Designing a minibinder against a Streptomyces CdiI domain protein

The target was a CdiI immunity protein domain-containing protein from Streptomyces, and the sequence used may represent a single domain of it.

Target sequence: MTEPGEQTLSAAFTRVATAAGWLWSDDPWRSCEGWRSLVEDCLEGYEMDYSEYLHDISVRDLLDLALNDEATWHADEFEDFLSAVRRSDDVFRELIARGPVIRPDEPRWWRRALPPHGGEAFVKDVQERLSSPLPAHGRAQAKVEGASRPSRIGKDGVW

The site was mostly helical and strongly acidic, with target E33, E40, D41, E44, E52 and D56 on helices and D26 and E47 in loops. Target W22, W24, L38, Y46, M48 and V59 offered nonpolar surface, and R30 supplied a positive charge.

The starting binder had 75 residues and faced the site mainly with its third and fourth helices.

Starting sequence: QFSFSFLANMTEEERERLIRLLEAGLKLAEEHGSEELAEKFREGIRDARENKLGQHGFSFVRRAFRKLIKLIESA

In silico complex, binder last:
């Protein structure tokens, strides 16, 4: 059921973001641009460390919530929004297809693998974290340790 | 290095301060000859002036400053 006042993309997006716990107002087009710019940075070589990468890539989690909410589908701008997200998705999917798979069973495809190269801080931090058999907060890693290990770290010469 | 902890709905004063910081970043990028980085700062300035920086817009700004620091360190 479409609620009153959700006829614009901005209104629907804000409701989805708020319901998911994003307390900051998100312009849907700025979120799309955030995704595009992150993908561009990853093509150039992501410069920050792995924990910051995980924070940055959460922009695509938010976009996913919006794309899967029925109120968003009825917004006038939805087709343009979907197209913009998909253009960046296509680039990122091809990029991480060449990188190490870290979470093969993760339902969010953008989190299954990493870019094949990055800045020194990113590559070093990733290699140290993914090589550790027992991470600092083992509950998340215990679940990952039940899945396949990354098999391609360093294969492309950027790691 | 640069940490931008911003609350939702920045005050006008905070936004103006951020714009001044971004303008300083732009000037440094130009002084160090990186038009690519300068354009990133121009984008951040436009977003800040239009009051369109959200959580992920701040992440973009943070990454631009990191690149600037690397540029300066390599000089």
């Amino acid at each position: 059921m479409t609620e009153p006042g959700e006829q614009t993309l901005s209104a629907a997006f804000t409701r989805v973001a708020t319901a998911a716990g994003w307390l900051w107002s998100d312009d849907p087009w700025r979120s799309c641009e955030g995704w595009r710019s992150l993908v561009e940075d990853c093509l150039e070589g992501y410069e920050m460390d792995y924990s910051e990468y995980l924070h940055d890539i959460s922009v695509r989690d938010l976009l996913d919530l919006a794309l899967n909410d029925e109120a968003t589908w009825h917004a006038d701008e939805f087709e343009d929004f979907l197209s913009a997200v998909r253009r960046s998705d296509d680039v990122f999917r091809e990029l991480i297809a060449r990188g190490p798979v870290i979470r093969p069973d993760e339902p969010r495809w953008w989190r299954r693998a990493l870019p094949p190269h990055g800045g020194e801080a990113f590559v070093k931090d990733v290699q140290e974290r993914l090589s550790s058999p027992l991470p600092a907060h083992g509950r998340a890693q215990a679940k990952v340790e039940g899945a396949s290990r990354p098999s391609r770290i360093g294969k492309d010469g950027v790691w | 290095q640069f940490s931008f902890s911003f609350l939702a709905n920045m005050t006008e004063e905070e936004r103006e301060r951020l714009i001044r910081l971004l303008e300083a970043g732009l000037k440094l990028a130009e002084e160090h000859g990186s038009e690519e980085l300068a354009e990133k700062f121009r984008e951040g300035i436009r977003d800040a002036r239009e009051n369109k920086l959200g959580q992920h817009g701040f992440s973009f700004v943070r990454r631009a400053f990191r690149k600037l620091i690397k540029l300066i360190e390599s000089a």

All structures and binding effects described here were computed, and none was measured. Each design was made from, and compared with, the best one so far, called the baseline. Changes always refer to the binder.

Design 1. H56W increased predicted affinity by a large margin. In helix 4, the histidine had packed against target W22 and V59 and hydrogen-bonded to the V59 backbone. Tryptophan gave up that bond but kept the packing, and it reached target S31, which it both touched and hydrogen-bonded to. The larger ring probably filled this partly hydrophobic space more completely. This design became the baseline.

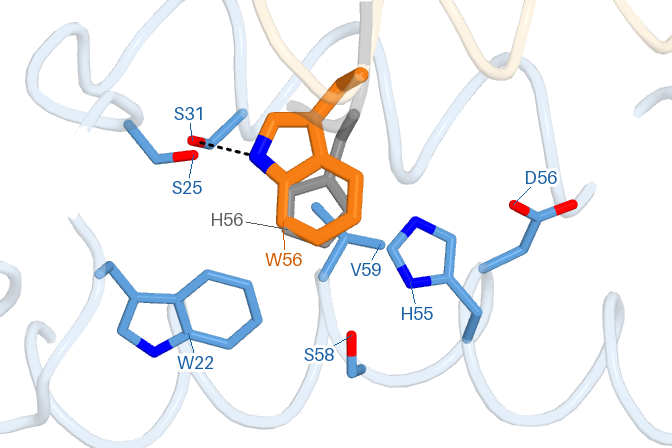
H56W with target W22, S31 and V59, showing the old side chain in gray, the new one in orange and target residues in blue. Dashes in these pictures mark polar contacts in a single prediction; the discussion ignores those that don't recur across predictions.

Design 2. K70M left predicted affinity essentially unchanged. The lysine, late in helix 4, had rested on target E47 and formed a salt bridge with it, whereas methionine only grazed that residue. An ion pair at the edge of an interface competes with water, which may explain why this one was dispensable. K70 was retained.

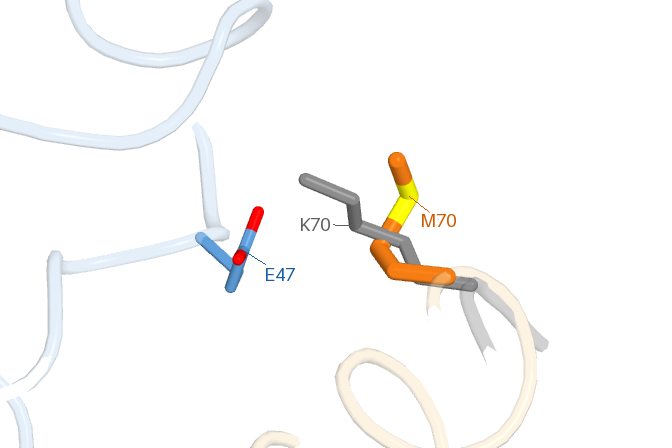
K70M beside target E47.

Design 3. With F60I, the binder was predicted to bind better. Phenylalanine at this helix 4 position had packed against target S37, while isoleucine also reached E33 and G34. Glycine leaves a shallow hollow on a helix, and a compact branched side chain may have suited it better than a flat ring. The gain came even though binder W56 lost its hydrogen bond to target S31, suggesting that bond was not essential. F60I joined the baseline.

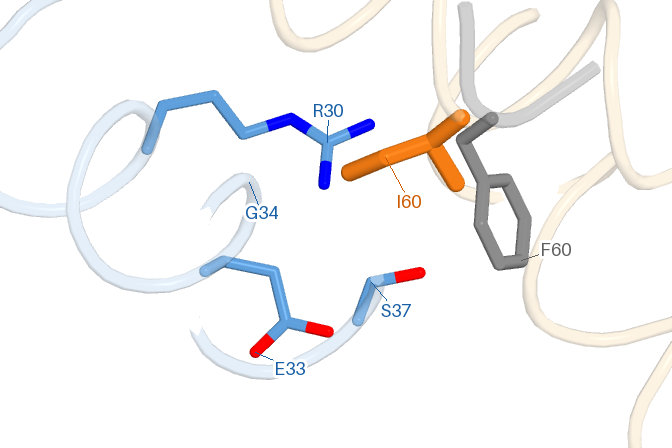
F60I with target E33, G34 and S37.

Design 4. R63V caused a large decrease in predicted affinity. From the middle of helix 4, the arginine had formed salt bridges with target D41 and D56, hydrogen-bonded to S37 and packed against L38, Y46 and M48. The valine variant could not be placed reliably on the target. Short and uncharged, valine presumably could neither fill the space nor pair with the aspartates. R63 stayed.

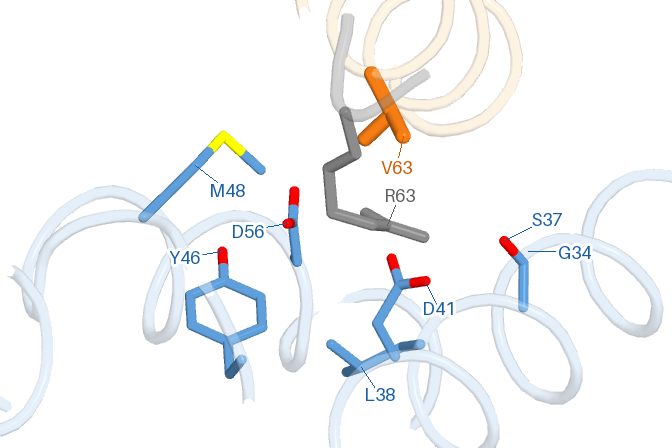
R63V among target S37, L38, D41, Y46, M48 and D56.

Design 5. R66I was predicted to bind about as well as the baseline. This helix 4 arginine had hydrogen-bonded to the backbone of target E47 and lain against M48. Isoleucine packed against both, while binder R63 lost touch with M48. Nonpolar contact apparently served as well as the hydrogen bond, and the change was not kept.

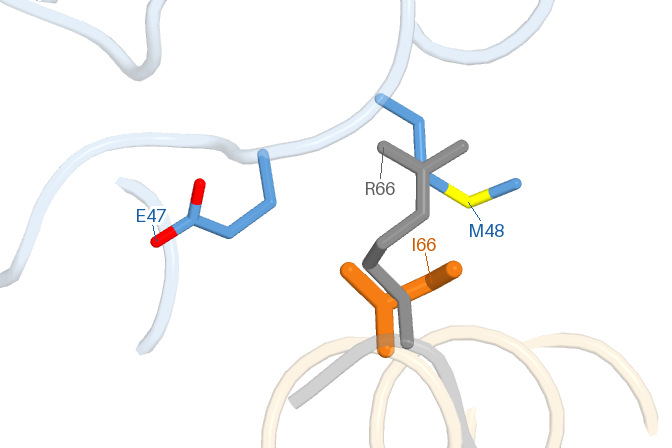
R66I beside target E47 and M48.

Design 6. After S59T, predicted affinity decreased. The helix 4 serine had hydrogen-bonded to target D56, but threonine merely brushed H55 and D56. Nearby, binder Q55 gained contact with target H55, and binder R66 lost its bond to the target E47 backbone. The extra methyl group may have kept the hydroxyl from lining up with the aspartate. S59 was retained.

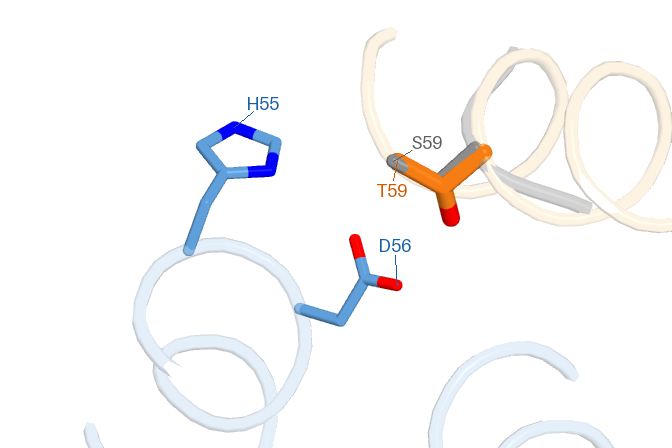
S59T beside target H55 and D56.

Design 7. L7D, A8S and N51P together were predicted to bind worse. In helix 1, A8 had packed against target W24. Serine lost that contact, and the new D7 only skimmed the ring. Position 51, in a loop, had no lasting contact before or after. Polar residues beside a tryptophan or a stiffened loop could have been responsible, but the effects could not be separated. None of the changes was kept.

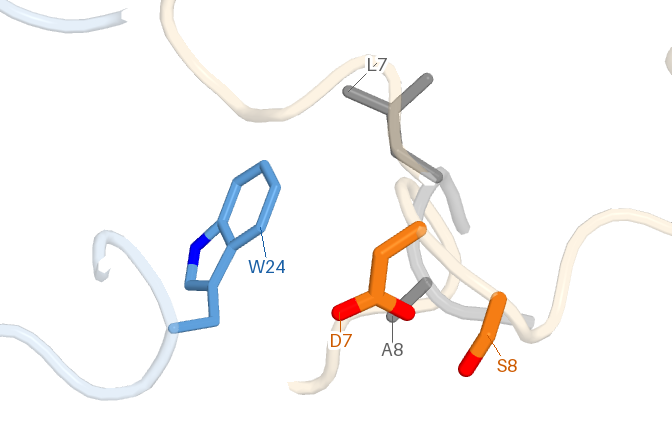
L7D and A8S near target W24, with the old binder laid onto the new pose.

Design 8. Combining E43D, G54P and Q55M decreased predicted affinity sharply. Shortening E43 in helix 3 removed its salt bridge to target R30. G54, in the loop before helix 4, and Q55, at the start of that helix, lost their backbone hydrogen bonds to target D26. Position 55 also lost its backbone bond to target W24, though it still packed against W22. Proline has no amide hydrogen to donate, making G54P a plausible but unproven cause. The baseline stood.

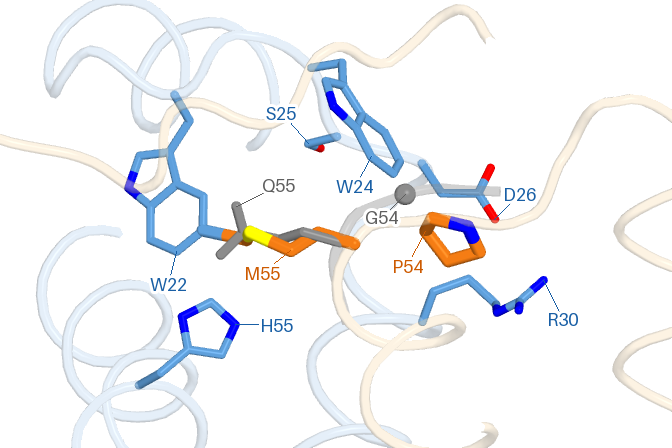
G54P and Q55M with target W22, W24, D26 and R30.

Design 9. Q55A, R62F and R63Y, all in helix 4, gave a binder predicted to bind much worse. No dependable pose emerged, so new contacts could not be read. In the baseline, R62 had packed against target M48 and formed salt bridges with E52 and D56, next to the network around binder R63. Aromatic rings could not supply those charges, a likely reason for the loss, although Q55A may have contributed. The design was set aside.

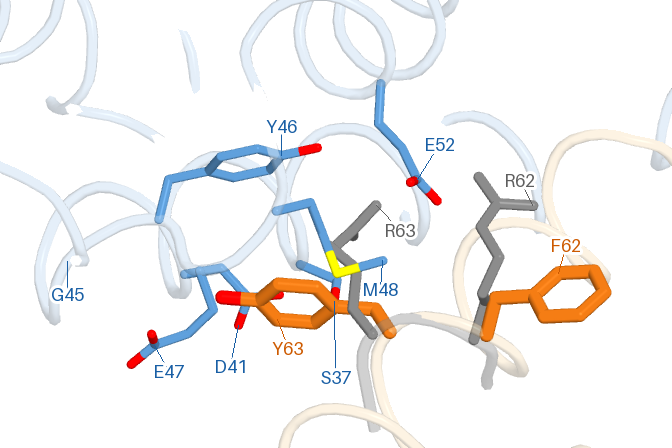
R62F and R63Y near target D41, M48 and E52, with the variant laid onto the earlier design's pose.

Design 10. E43D, Q55R and R63I also produced a steep decrease in predicted affinity, with no trustworthy placement. The altered residues had contacted target R30, the W22 to D26 loop and the D41 and D56 pair, respectively. Given design 4, losing R63 could have been enough by itself, so little was learned about the other changes. None was carried forward.

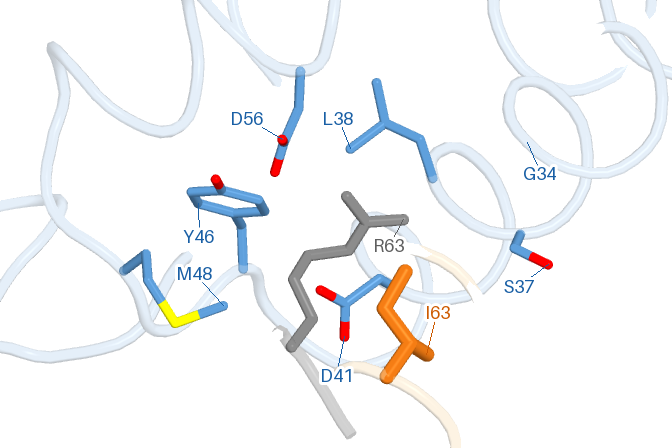
R63I among target L38, D41, Y46, M48 and D56.

Design 11. Q55M alone made no appreciable difference to predicted affinity. Like glutamine, methionine packed against target W22 and made a backbone hydrogen bond to D26, although the backbone bond to W24 disappeared. The glutamine amide therefore seemed unnecessary, and the loss in design 8 more likely involved G54P or E43D. The baseline kept Q55.

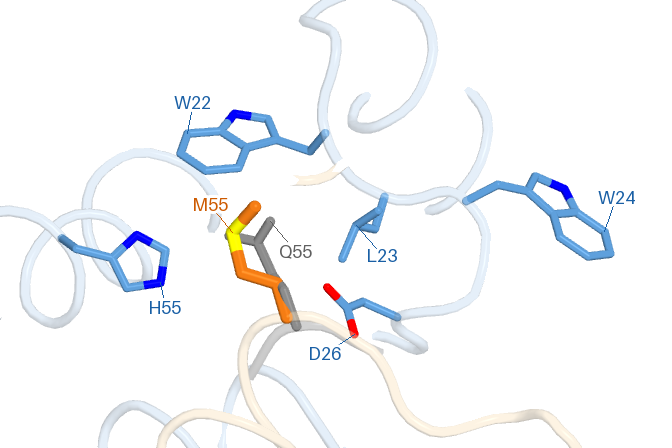
Q55M with target W22, W24 and D26.

Design 12. With D47N, R62K and R63F, the binder was predicted to bind far worse, and its position on the target was uncertain. D47N removed the helix 3 charge that had paired with target R30, while R62K preserved a positive charge. R63F again took away the partner of target D41 and D56, the likeliest explanation in light of design 4. The changes were dropped.

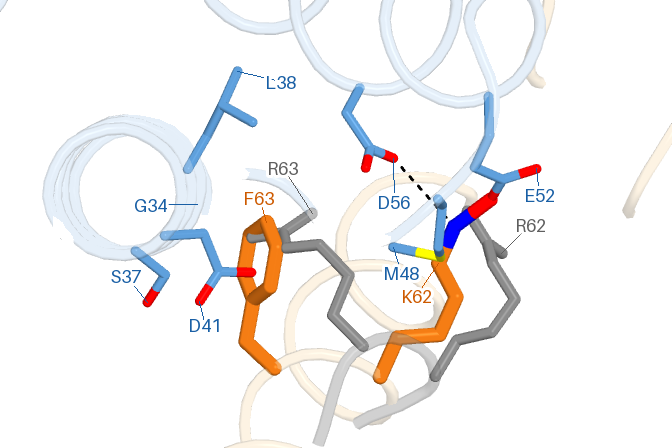
R62K and R63F near target D41, M48, E52 and D56.

Design 13. E36K, E43V and Q55I together increased predicted affinity. In helix 3, E36 had sat close to the like charges of target E40 and E44, and lysine formed salt bridges with both. V43 gave up the salt bridge to target R30, while I55 kept the packing on target W22 and the backbone bond to D26. Turning repulsion into attraction was a reasonable explanation, but no design isolated E36K. All three changes entered the baseline.

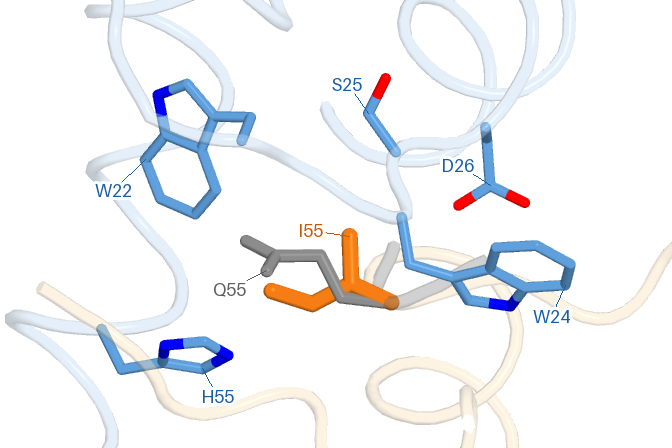
Q55I with target W22, W24 and D26.

Design 14. Predicted affinity held steady with A8P. In this baseline, the helix 1 alanine had no persistent target contact, and proline came only fleetingly against target W24. The position seemed too peripheral for the change to matter, and A8 stayed.

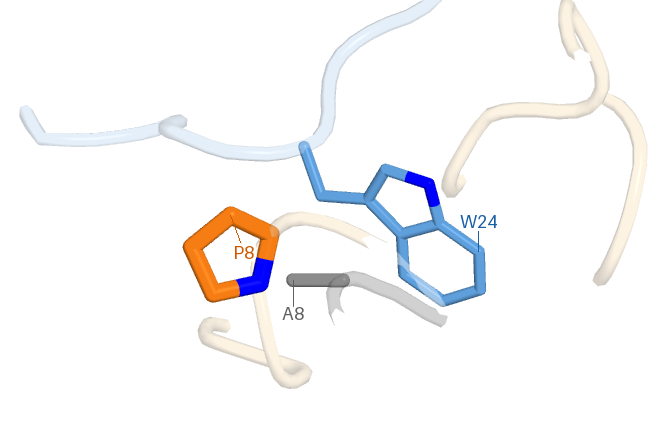
A8P near target W24.

Design 15. D47E was predicted to bind neither better nor worse. The longer acid in helix 3 preserved the salt bridge to target R30 and added packing against it, but also approached the negative charge of target D26. These effects may have cancelled. D47 was retained.

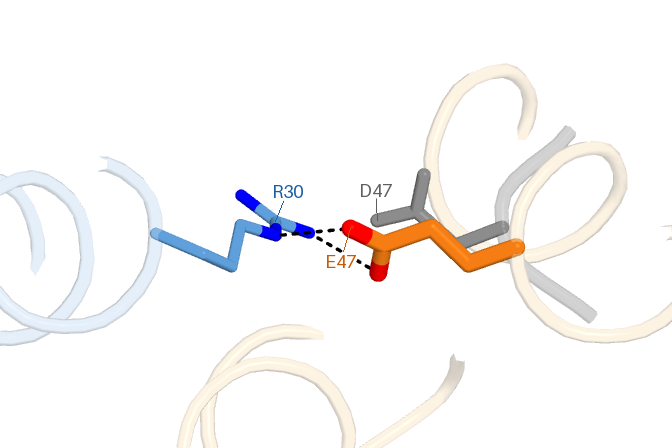
D47E beside target R30.

Design 16. Q1S had no clear effect on predicted affinity. The N-terminal glutamine had only glanced against target G21 and W22, and serine made no regular contact. There was probably little to lose at this chain end, and the baseline was unchanged.

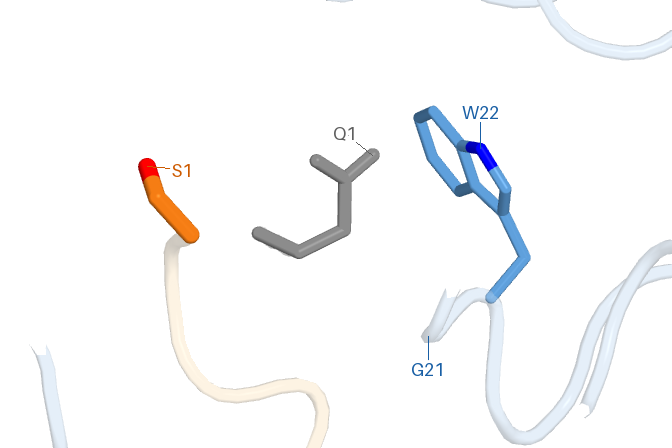
Q1S near target G21 and W22.

Design 17. For L22I, predicted affinity stayed level. Neither side chain at this helix 2 position made sustained contact with the target, consistent with a conservative swap away from the site. Contacts shifted around binder I55 and W56 without evident benefit. L22 remained.

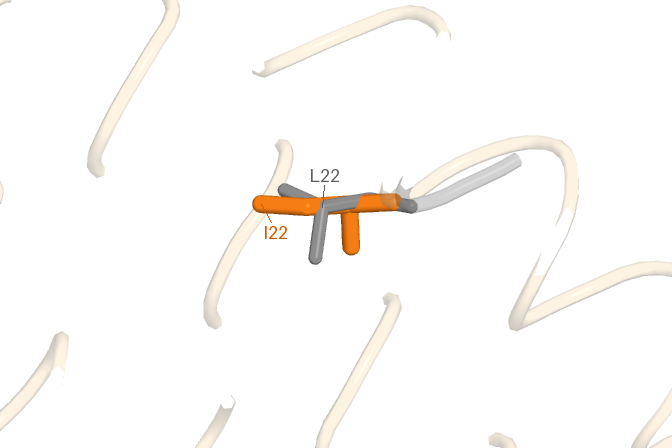
L22I, with no target residue close enough to be drawn.

Design 18. D47W was predicted to bind much like the baseline. Tryptophan replaced the salt bridge to target R30 with packing against R30 and E33. Binder E50 took up a salt bridge to target R30, while binder G54 and I55 lost their backbone bonds to target D26. Gains and losses may have balanced, and the change was not adopted.

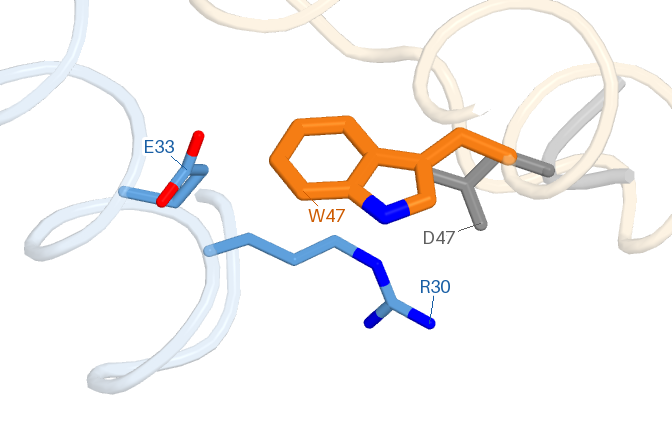
D47W with target R30 and E33.

Design 19. F2S left predicted affinity about where it had been. Phenylalanine in the N-terminal loop had packed against target H55, and serine did not maintain any contact. That packing evidently contributed little, and F2 stayed in the baseline.

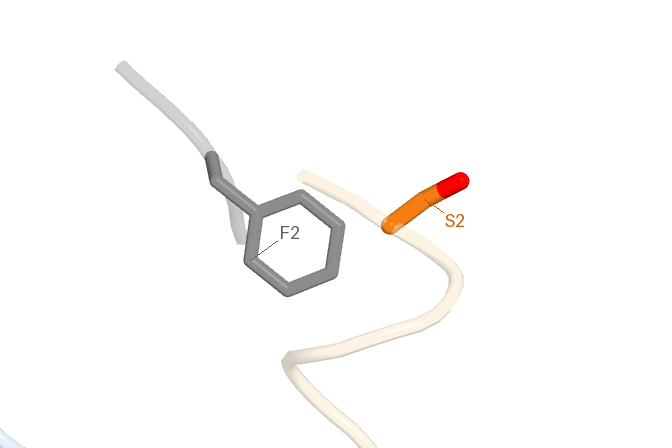
F2S, with the old binder laid onto the new pose and no target residue close enough to be drawn.

The best overall was design 13, which carried E36K, E43V, Q55I, H56W and F60I. It was predicted to bind far better than the starting binder, and its interface was modelled with confidence.

Final sequence: QFSFSFLANMTEEERERLIRLLEAGLKLAEEHGSEKLAEKFRVGIRDARENKLGIWGFSIVRRAFRKLIKLIESA

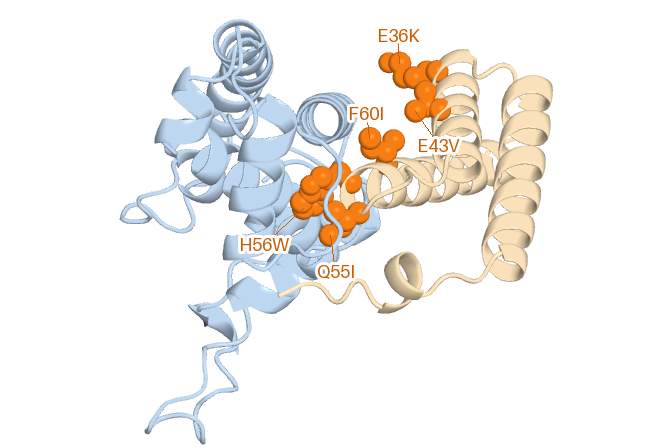
The final complex, with the target in pale blue, the binder in pale orange and side chains that differ from the start as orange spheres.

The predictions favored an interface carried by binder helix 4. Position 56 did best with a large aromatic side chain, tryptophan, which finally lay against target W22, D26, S31, S58, V59 and L62. Position 60 preferred isoleucine to phenylalanine against the target helix bearing E33 and S37, and position 59 preferred serine to threonine beside target D56. Position 63 called for arginine, long enough to pack against target L38, Y46 and M48 and charged to pair with D41 and D56.

Around this core, the best model placed binder K36, K40, R62 and K67 against target acids, although none of these positions was tested alone. The binder backbone at 54 to 57 hydrogen-bonded to target D26, and position 55 accommodated glutamine, methionine or isoleucine against target W22. Binder positions 1, 2, 8, 22, 47, 66 and 70 tolerated the single changes tried, without predicted gain.

Above all, the predictions argued against replacing R63 with an aliphatic or aromatic residue, and they also disfavored branching at position 59. On the weaker evidence of combined changes, they discouraged proline at 54, polar residues at both 7 and 8, and an acid at 36 facing target E40 and E44.